# Nanobody against an ArsR family transcriptional regulator from Nitrososphaeria

Target, ArsR family transcriptional regulator: MLIINNNELKQNILTALADKEMLKILNLSMYNSKSVNDLIRESDISYTTVYRKIKWLLDKELLVIDKINLSPEGKKFTTFRSVLRSIVIRYKQNEIIVEAEKNVDLIGKIGGHFFSIHNTM

Starting design, a nanobody, with both chains numbered sequentially: QVQLQESGGGLVQAGGSLRLSCAASGSDINSFAITWYRQAPGKQREWVATMFWDMPPLYASSVEGRFTLSRDNAKNTVYLQMNSLKPEDTAVYYCNLLTVEGQYWGQGTQVTVSS

Co-folded model of the target and the binder:
Amino acid sequence: MLIINNNELKQNILTALADKEMLKILNLSMYNSKSVNDLIRESDISYTTVYRKIKWLLDKELLVIDKINLSPEGKKFTTFRSVLRSIVIRYKQNEIIVEAEKNVDLIGKIGGHFFSIHNTM
Amino acid sequence: QVQLQESGGGLVQAGGSLRLSCAASGSDINSFAITWYRQAPGKQREWVATMFWDMPPLYASSVEGRFTLSRDNAKNTVYLQMNSLKPEDTAVYYCNLLTVEGQYWGQGTQVTVSS
Repeated sequence: MLIINNNELKQNILTALADKEMLKILNLSMYNSKSVNDLIRESDISYTTVYRKIKWLLDKELLVIDKINLSPEGKKFTTFRSVLRSIVIRYKQNEIIVEAEKNVDLIGKIGGHFFSIHNTM
Repeated sequence: QVQLQESGGGLVQAGGSLRLSCAASGSDINSFAITWYRQAPGKQREWVATMFWDMPPLYASSVEGRFTLSRDNAKNTVYLQMNSLKPEDTAVYYCNLLTVEGQYWGQGTQVTVSS
């Protein structure tokens, strides 16, 4: 578990957890890469809403573009992955503490890296 | 063997425009995702925009309405048209090609926006 010290990132995590649809998207993509079509099918959220929420989550660095998968028919799909799993929020004496576990299998794919600035290659 | 080359960076006054190019060799860009990232000194690399194979392009909120992705399949090249540039757009811009086999990075191109 990491303590999230960046105030903007904390606020974005809190916003995402309070949004029912974003929470579904994050939950579905915490352990498995998901395409837009996977998310629509598994969440019962409209295409327009999934597209808009993915955009916000990418912009706020809570979601990454993970890989391209092949369907059994050989079609290529772009997939997305939650950056974080297991989020703990504590409220104490006017302080919000956010702890989170990173998806460690994304390290090589985040290589140049939404959370690190010194590894570009 | 996949190689990416960014170009089109430079120095420009605020309010100006630049067009960045990401030219691919060794792979066809039509079936893959191409993403622009940028990194200012002392800051984390940030997502700018993605051209997808299988969905409409997406843009970061900080650039939406000002930046536009396009591609030229004959030249195997993706473009980032950057209009109404601001000093906060100053960064090294990197393109990334995501394939079934993995991802590939260019060397980056510097964009400097003076006030």

Everything reported here, the structures as well as the effects on binding, was computed; none of it was measured.

## CDR1 over the target's I68 and T78

Predicted binding verdict for the first candidate, A33N in the binder: improved. Position 33 sits in CDR1, where A33 had only slight contact with the target's I68 and T78. N33 lay against I68 and formed a hydrogen bond to T78. Nearby, the backbone of the binder's S31 gained a hydrogen bond to the target's K76, and the binder's D54 now touched T78. The likely reason is polarity: an amide can hydrogen-bond, and alanine's methyl group cannot. N33 was carried into the working design.

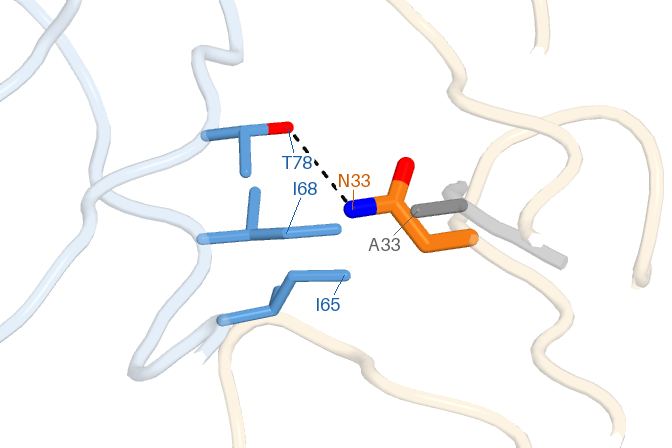
A33N in the binder, with the old side chain in gray, the new one in orange and the target's I65, I68 and T78 in blue. Dashes in these pictures mark polar contacts in a single prediction; the text follows the consensus of the predictions, so the two can differ.

## CDR2 along the target's Y51 helix

The next candidate paired two CDR2 substitutions, P56M and L58W. Placed together in the working design, they were predicted to be unfavorable to binding. P56 had rested against the target's Y51, while M56 held no lasting contact. The binder's L58 had touched Y51 and K55; W58 reached those two and also the target's I54, L58 and F80. The wider contact of W58 therefore does not explain the drop. The loss at position 56 may have contributed, but the pair was not separated. Both substitutions were dropped.

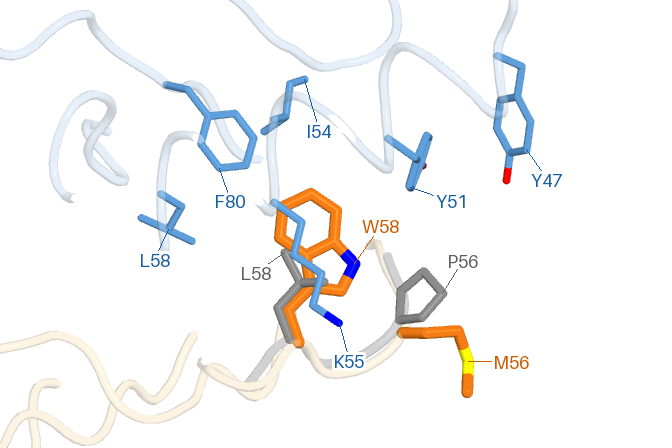
P56M and L58W in the binder, with the target's Y47, Y51, I54, K55, L58 and F80.

## CDR1 and CDR2 at the target's K76–T78 strand

The predicted effect of F32L (CDR1) combined with D54K (CDR2) was strongly negative. D54 had touched the target's F77 and T78, and its side chain had hydrogen-bonded to both the backbone and the side chain of T78. K54 kept none of this. F32 had lain against I68 and K76, which L32 only grazed, and the S31 backbone hydrogen bond to K76 disappeared. Swapping a negative charge for a positive one near the target's K76 probably hurt, though the share of each substitution is unknown. The working design kept F32 and D54.

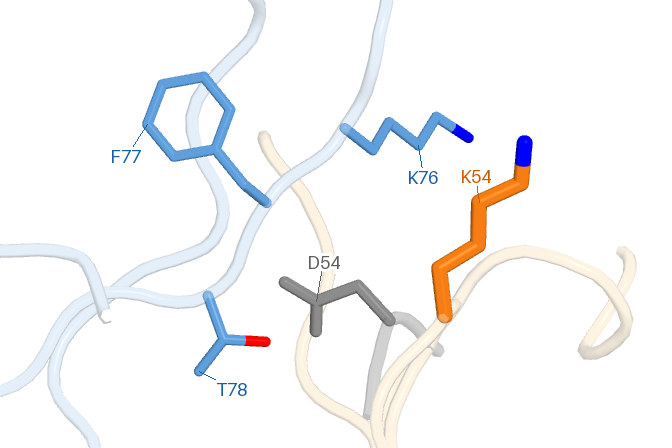
D54K in the binder, with the target's K76, F77 and T78.

Predicted binding verdict for D54Y together with L98F: much worse. D54 again stood to lose its contacts with the target's F77 and T78. L98, in CDR3, had rested against the target's K67 and I68. Neither new side chain could be placed reliably, so their contacts cannot be read. Tyrosine has no negative charge to stand in for aspartate's, which may be part of the reason, but this pair alone does not say which substitution mattered. Neither was kept.

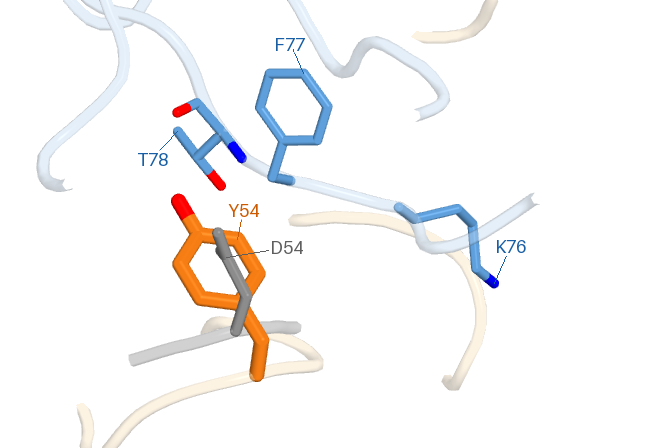
D54Y in the binder, laid onto the earlier design's pose, with the target's K76, F77 and T78.

## The margins and base of CDR2

T35S, at the end of CDR1, and Y59N, at the end of CDR2, were tried together and seemed, by prediction, inconsequential for binding. T35 had only brushed the target's I65, and S35 did the same. Y59 had only brushed the target's K55, as did N59. In CDR3, Q103 lost its contact with the target's K109, with no visible cost. Presumably there was little contact at either position to lose. With no gain to show, the pair was not adopted.

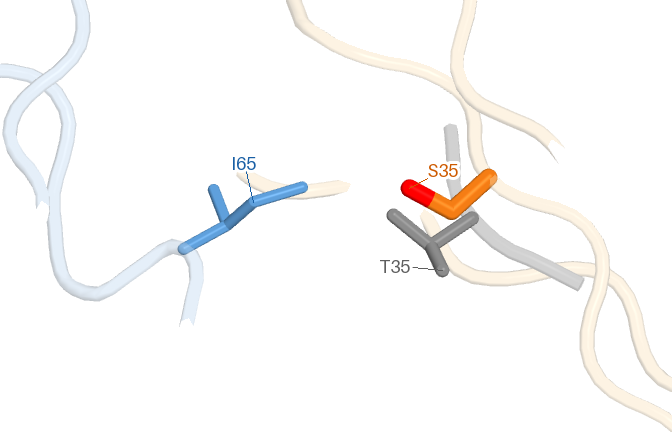
T35S in the binder, with the target's I65.

The predicted effect of T50S plus L58H, both in CDR2, was strongly negative. T50 had sat against the target's I65, and the binder's L58 against the target's Y51 and K55. The model was unsure where either replacement side chain went. Histidine is more polar than leucine and so probably a poorer partner for this surface, but the pair leaves open how much S50 contributed. The working design stayed with T50 and L58.

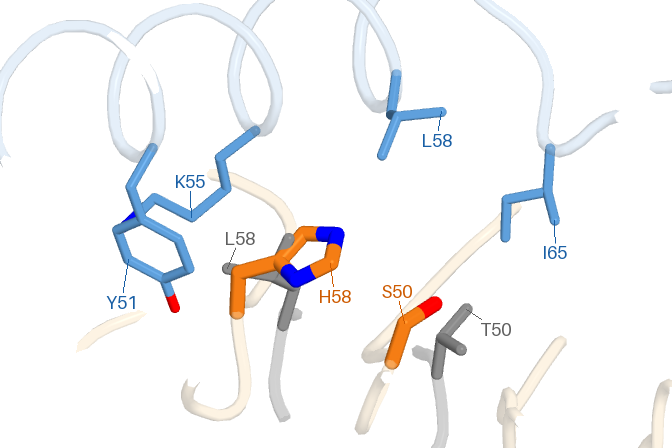
T50S and L58H in the binder, with the target's Y51, K55, L58 and I65.

Predicted binding verdict for M55T, a single CDR2 substitution: much worse. M55 had nestled against the target's Y51 and F80, and T55 made no lasting contact. Around it, W53 picked up the target's I68 and F77, while F32 lost K76, N33 lost I68 and D54 lost F77. Threonine is shorter and more polar than methionine, which likely left the greasy contact with F80 unfilled. M55 stayed.

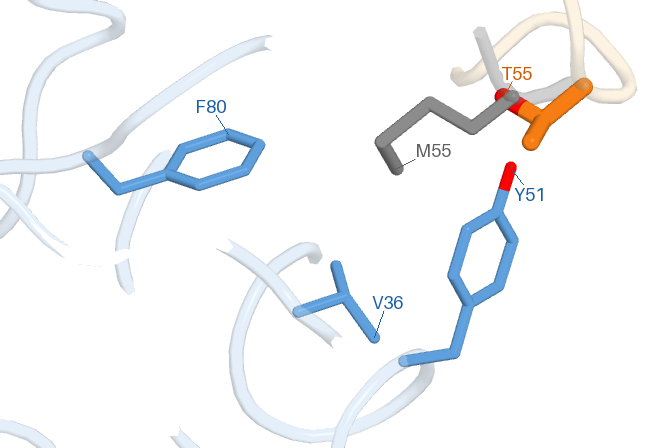
M55T in the binder, with the target's V36, Y51 and F80.

## CDR1 and CDR2 over the target's I65, I68 and T78

N33E returned to the CDR1 position that faces the target's I68 and T78. In the working design it seemed, by prediction, highly unfavorable to binding. E33 still touched I68, added contact with T78 and kept a hydrogen bond there, so its own contacts do not explain the result. Its neighbors did change: F32 lost both I68 and K76, and S31 exchanged its backbone hydrogen bond to K76 for simple contact. A charge next to the greasy I68 may also have been costly. N33 was retained.

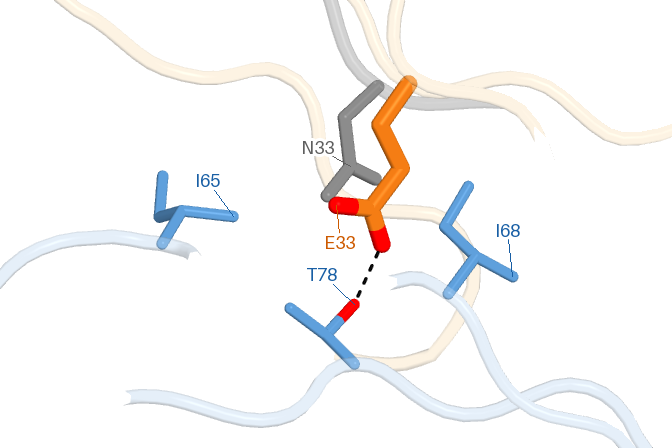
N33E in the binder, with the target's I65, I68 and T78.

The predicted effect of F52Q in CDR2 was strongly negative. F52 had made one of the binder's broader greasy contacts, touching the target's I65, T78 and F80. The position of Q52 was too uncertain to assign it any contacts. The probable cause is the exchange of a large aromatic ring for a polar amide against mostly hydrophobic neighbors. F52 remained.

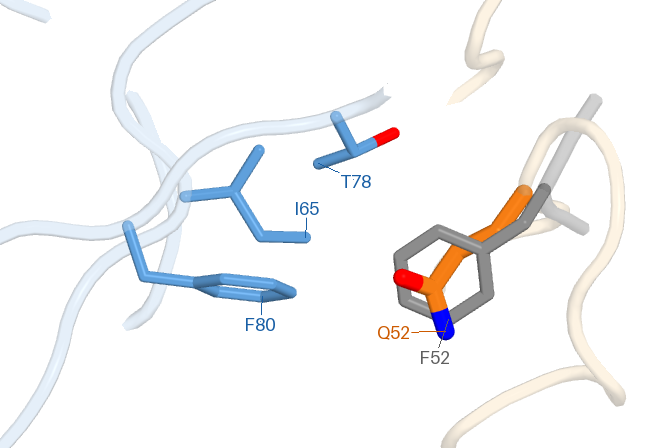
F52Q in the binder, with the target's I65, T78 and F80.

Predicted binding verdict for N33K in CDR1: much worse. N33 had offered contact with the target's I68 and a hydrogen bond to T78, whereas K33 could not be placed with any confidence. Since E33 had also fared badly, the simplest inference is that this spot prefers a neutral side chain to a charge of either sign. The working design kept N33.

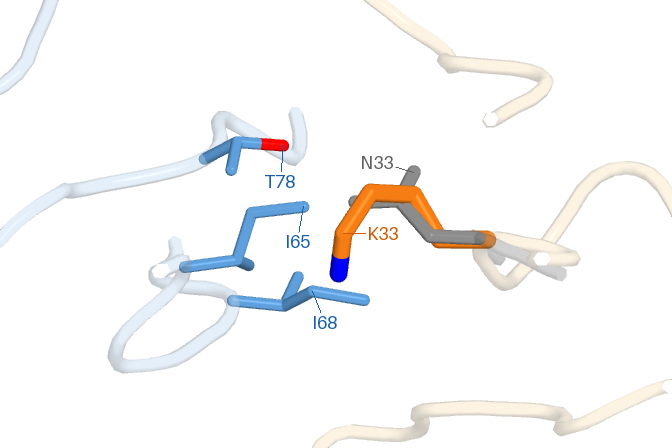
N33K in the binder, with the target's I65, I68 and T78.

## Position 58 beside the target's helix

L58M, in CDR2, seemed favorable to predicted binding when made alone. The binder's L58 had touched the target's Y51 and K55; M58 held both and added I54. Methionine's longer, flexible side chain probably allowed the extra reach while staying hydrophobic. M58 joined the working design.

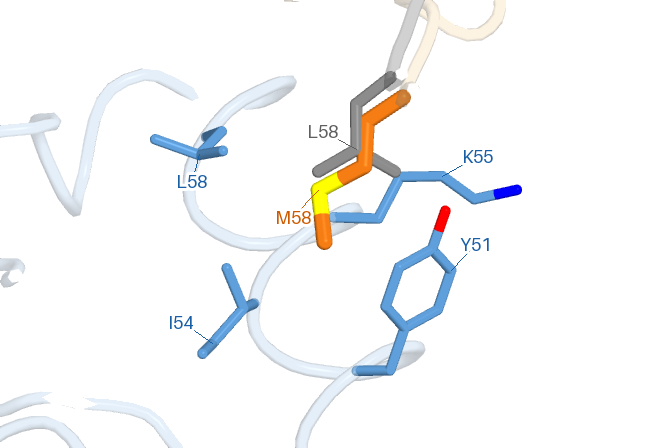
L58M in the binder, with the target's Y51, I54, K55 and L58.

The predicted effect of F32E (CDR1) with M58S (CDR2) was strongly negative. E32 formed a salt bridge with the target's K76 but gave up F32's contact with I68. S58 hydrogen-bonded to Y51 but no longer touched I54 or K55. S31 also gained a hydrogen bond to K76. These new polar links evidently did not make up for the lost hydrophobic contact, though the pair does not show which loss weighed more. F32 and M58 both stayed.

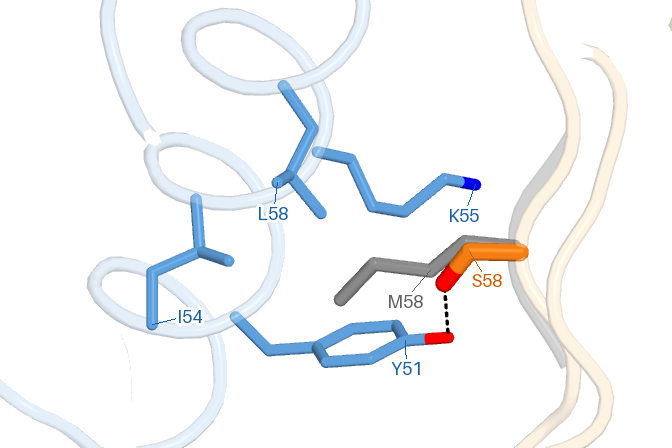
M58S in the binder, with the target's Y51, I54, K55 and L58.

## D54 and L98, each on its own

Predicted binding verdict for D54Y alone: much worse. This isolated one half of an earlier pair. D54 had touched the target's F77 and T78 and hydrogen-bonded twice to T78; Y54 again had no reliable position. The substitution was thus enough by itself for a large predicted loss. Lysine and tyrosine both lack aspartate's negative charge, which is the likeliest common thread. D54 was kept.

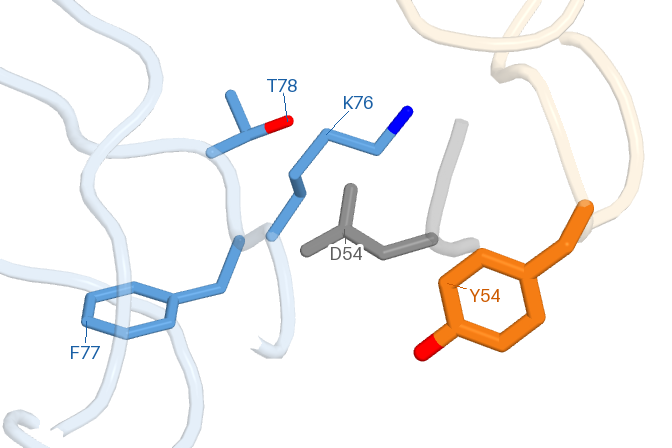
D54Y in the binder, laid onto the earlier design's pose, with the target's K76, F77 and T78.

L98F, the other half, was also tried alone in CDR3 and seemed, by prediction, highly unfavorable to binding. L98 had rested against the target's K67 and I68. F98 kept K67 and took up I65 and D66, but lost I68, and nearby V100 lost its contact with the target's L70. Phenylalanine's bulk may have disturbed the fit here. L98 stayed.

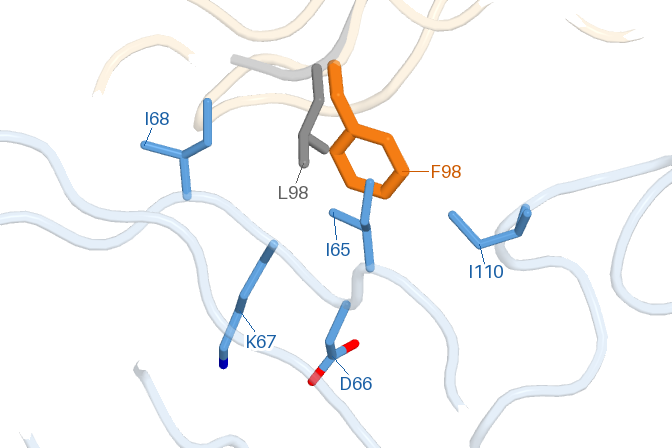
L98F in the binder, with the target's I65, D66, K67, I68 and I110.

## The CDR2 tip and CDR3

The predicted effect of W53V with M55L, both in CDR2, was positive. V53 kept W53's contact with the target's K76. L55 kept M55's contacts with V36 and F80 but lost Y51, and F32 lost I68. With fewer contacts overall, the contact picture does not explain the gain. At least L55 stayed hydrophobic, as T55 had not. The two were never separated, so the credit is shared, and both entered the working design.

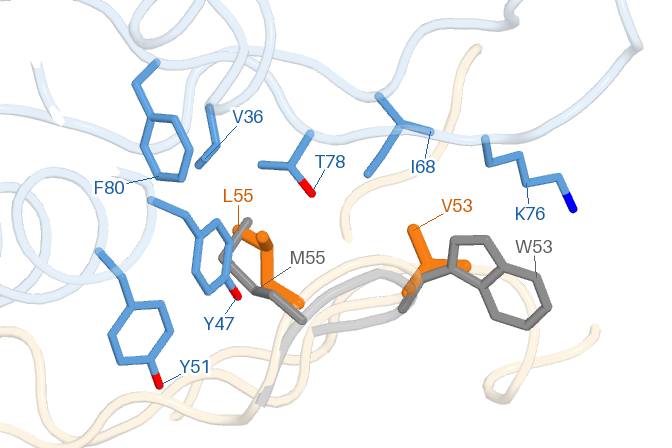
W53V and M55L in the binder, with the target's V36, Y47, Y51, I68, K76, T78 and F80.

Predicted binding verdict for T99N in CDR3: steady. T99 had only grazed the target's I68, and N99 did likewise. The S31 backbone hydrogen bond to K76 and F32's contact with K76 were both lost, without a matching drop. A side chain with so little contact probably had little to change. T99 was left in place.

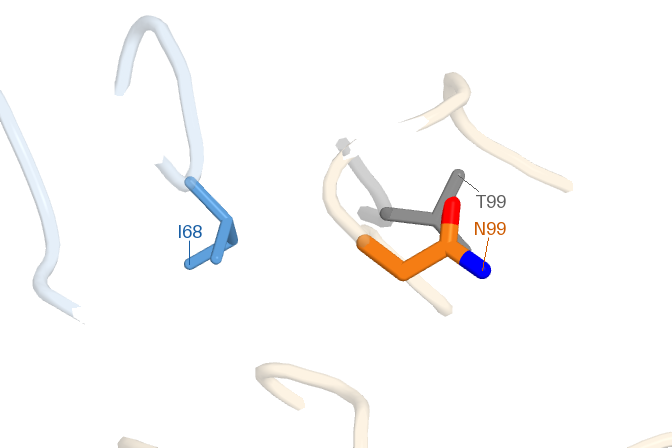
T99N in the binder, with the target's I68.

## The resulting design

The best design carried A33N, W53V, M55L and L58M, and was predicted to bind far better than the starting one.

Final design: QVQLQESGGGLVQAGGSLRLSCAASGSDINSFNITWYRQAPGKQREWVATMFVDLPPMYASSVEGRFTLSRDNAKNTVYLQMNSLKPEDTAVYYCNLLTVEGQYWGQGTQVTVSS

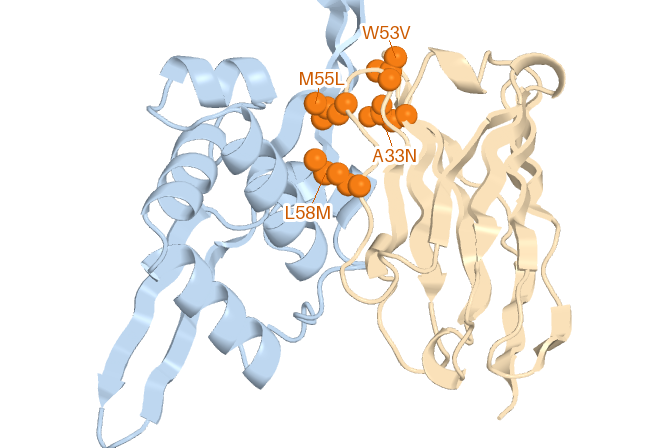
The whole final complex, with the target in pale blue, the binder in pale orange and the side chains that differ from the start as orange spheres.

## What this target wants from a binder

The predictions favor a greasy CDR2 surface with a few well-placed polar groups. Position 52 wants a large aromatic side chain against the target's I65, T78 and F80, and glutamine should be avoided. Position 55 wants a hydrophobic side chain against V36 and F80: methionine served, leucine did well alongside V53, and threonine did not. Position 58 favors flexible, hydrophobic methionine beside Y51, I54 and K55. Tryptophan, histidine and serine there all accompanied losses, but always with a second substitution.

The polar needs are specific. Position 54 wants aspartate for T78; tyrosine failed alone, and lysine failed in a pair. Position 33 wants neutral asparagine for I68 and T78, better than alanine and far better than either charge tried. In CDR3, position 98 favors leucine over phenylalanine.

Other advice is more tentative. Keeping F32, T50 and P56 looks prudent, though each was changed only in company. Positions 35, 59 and 99 tolerated the changes tried and offer little leverage. The framework contacts, including E64's salt bridge with the target's K55 and S61's hydrogen bonds to the target's D59, were never tested, so their worth remains open.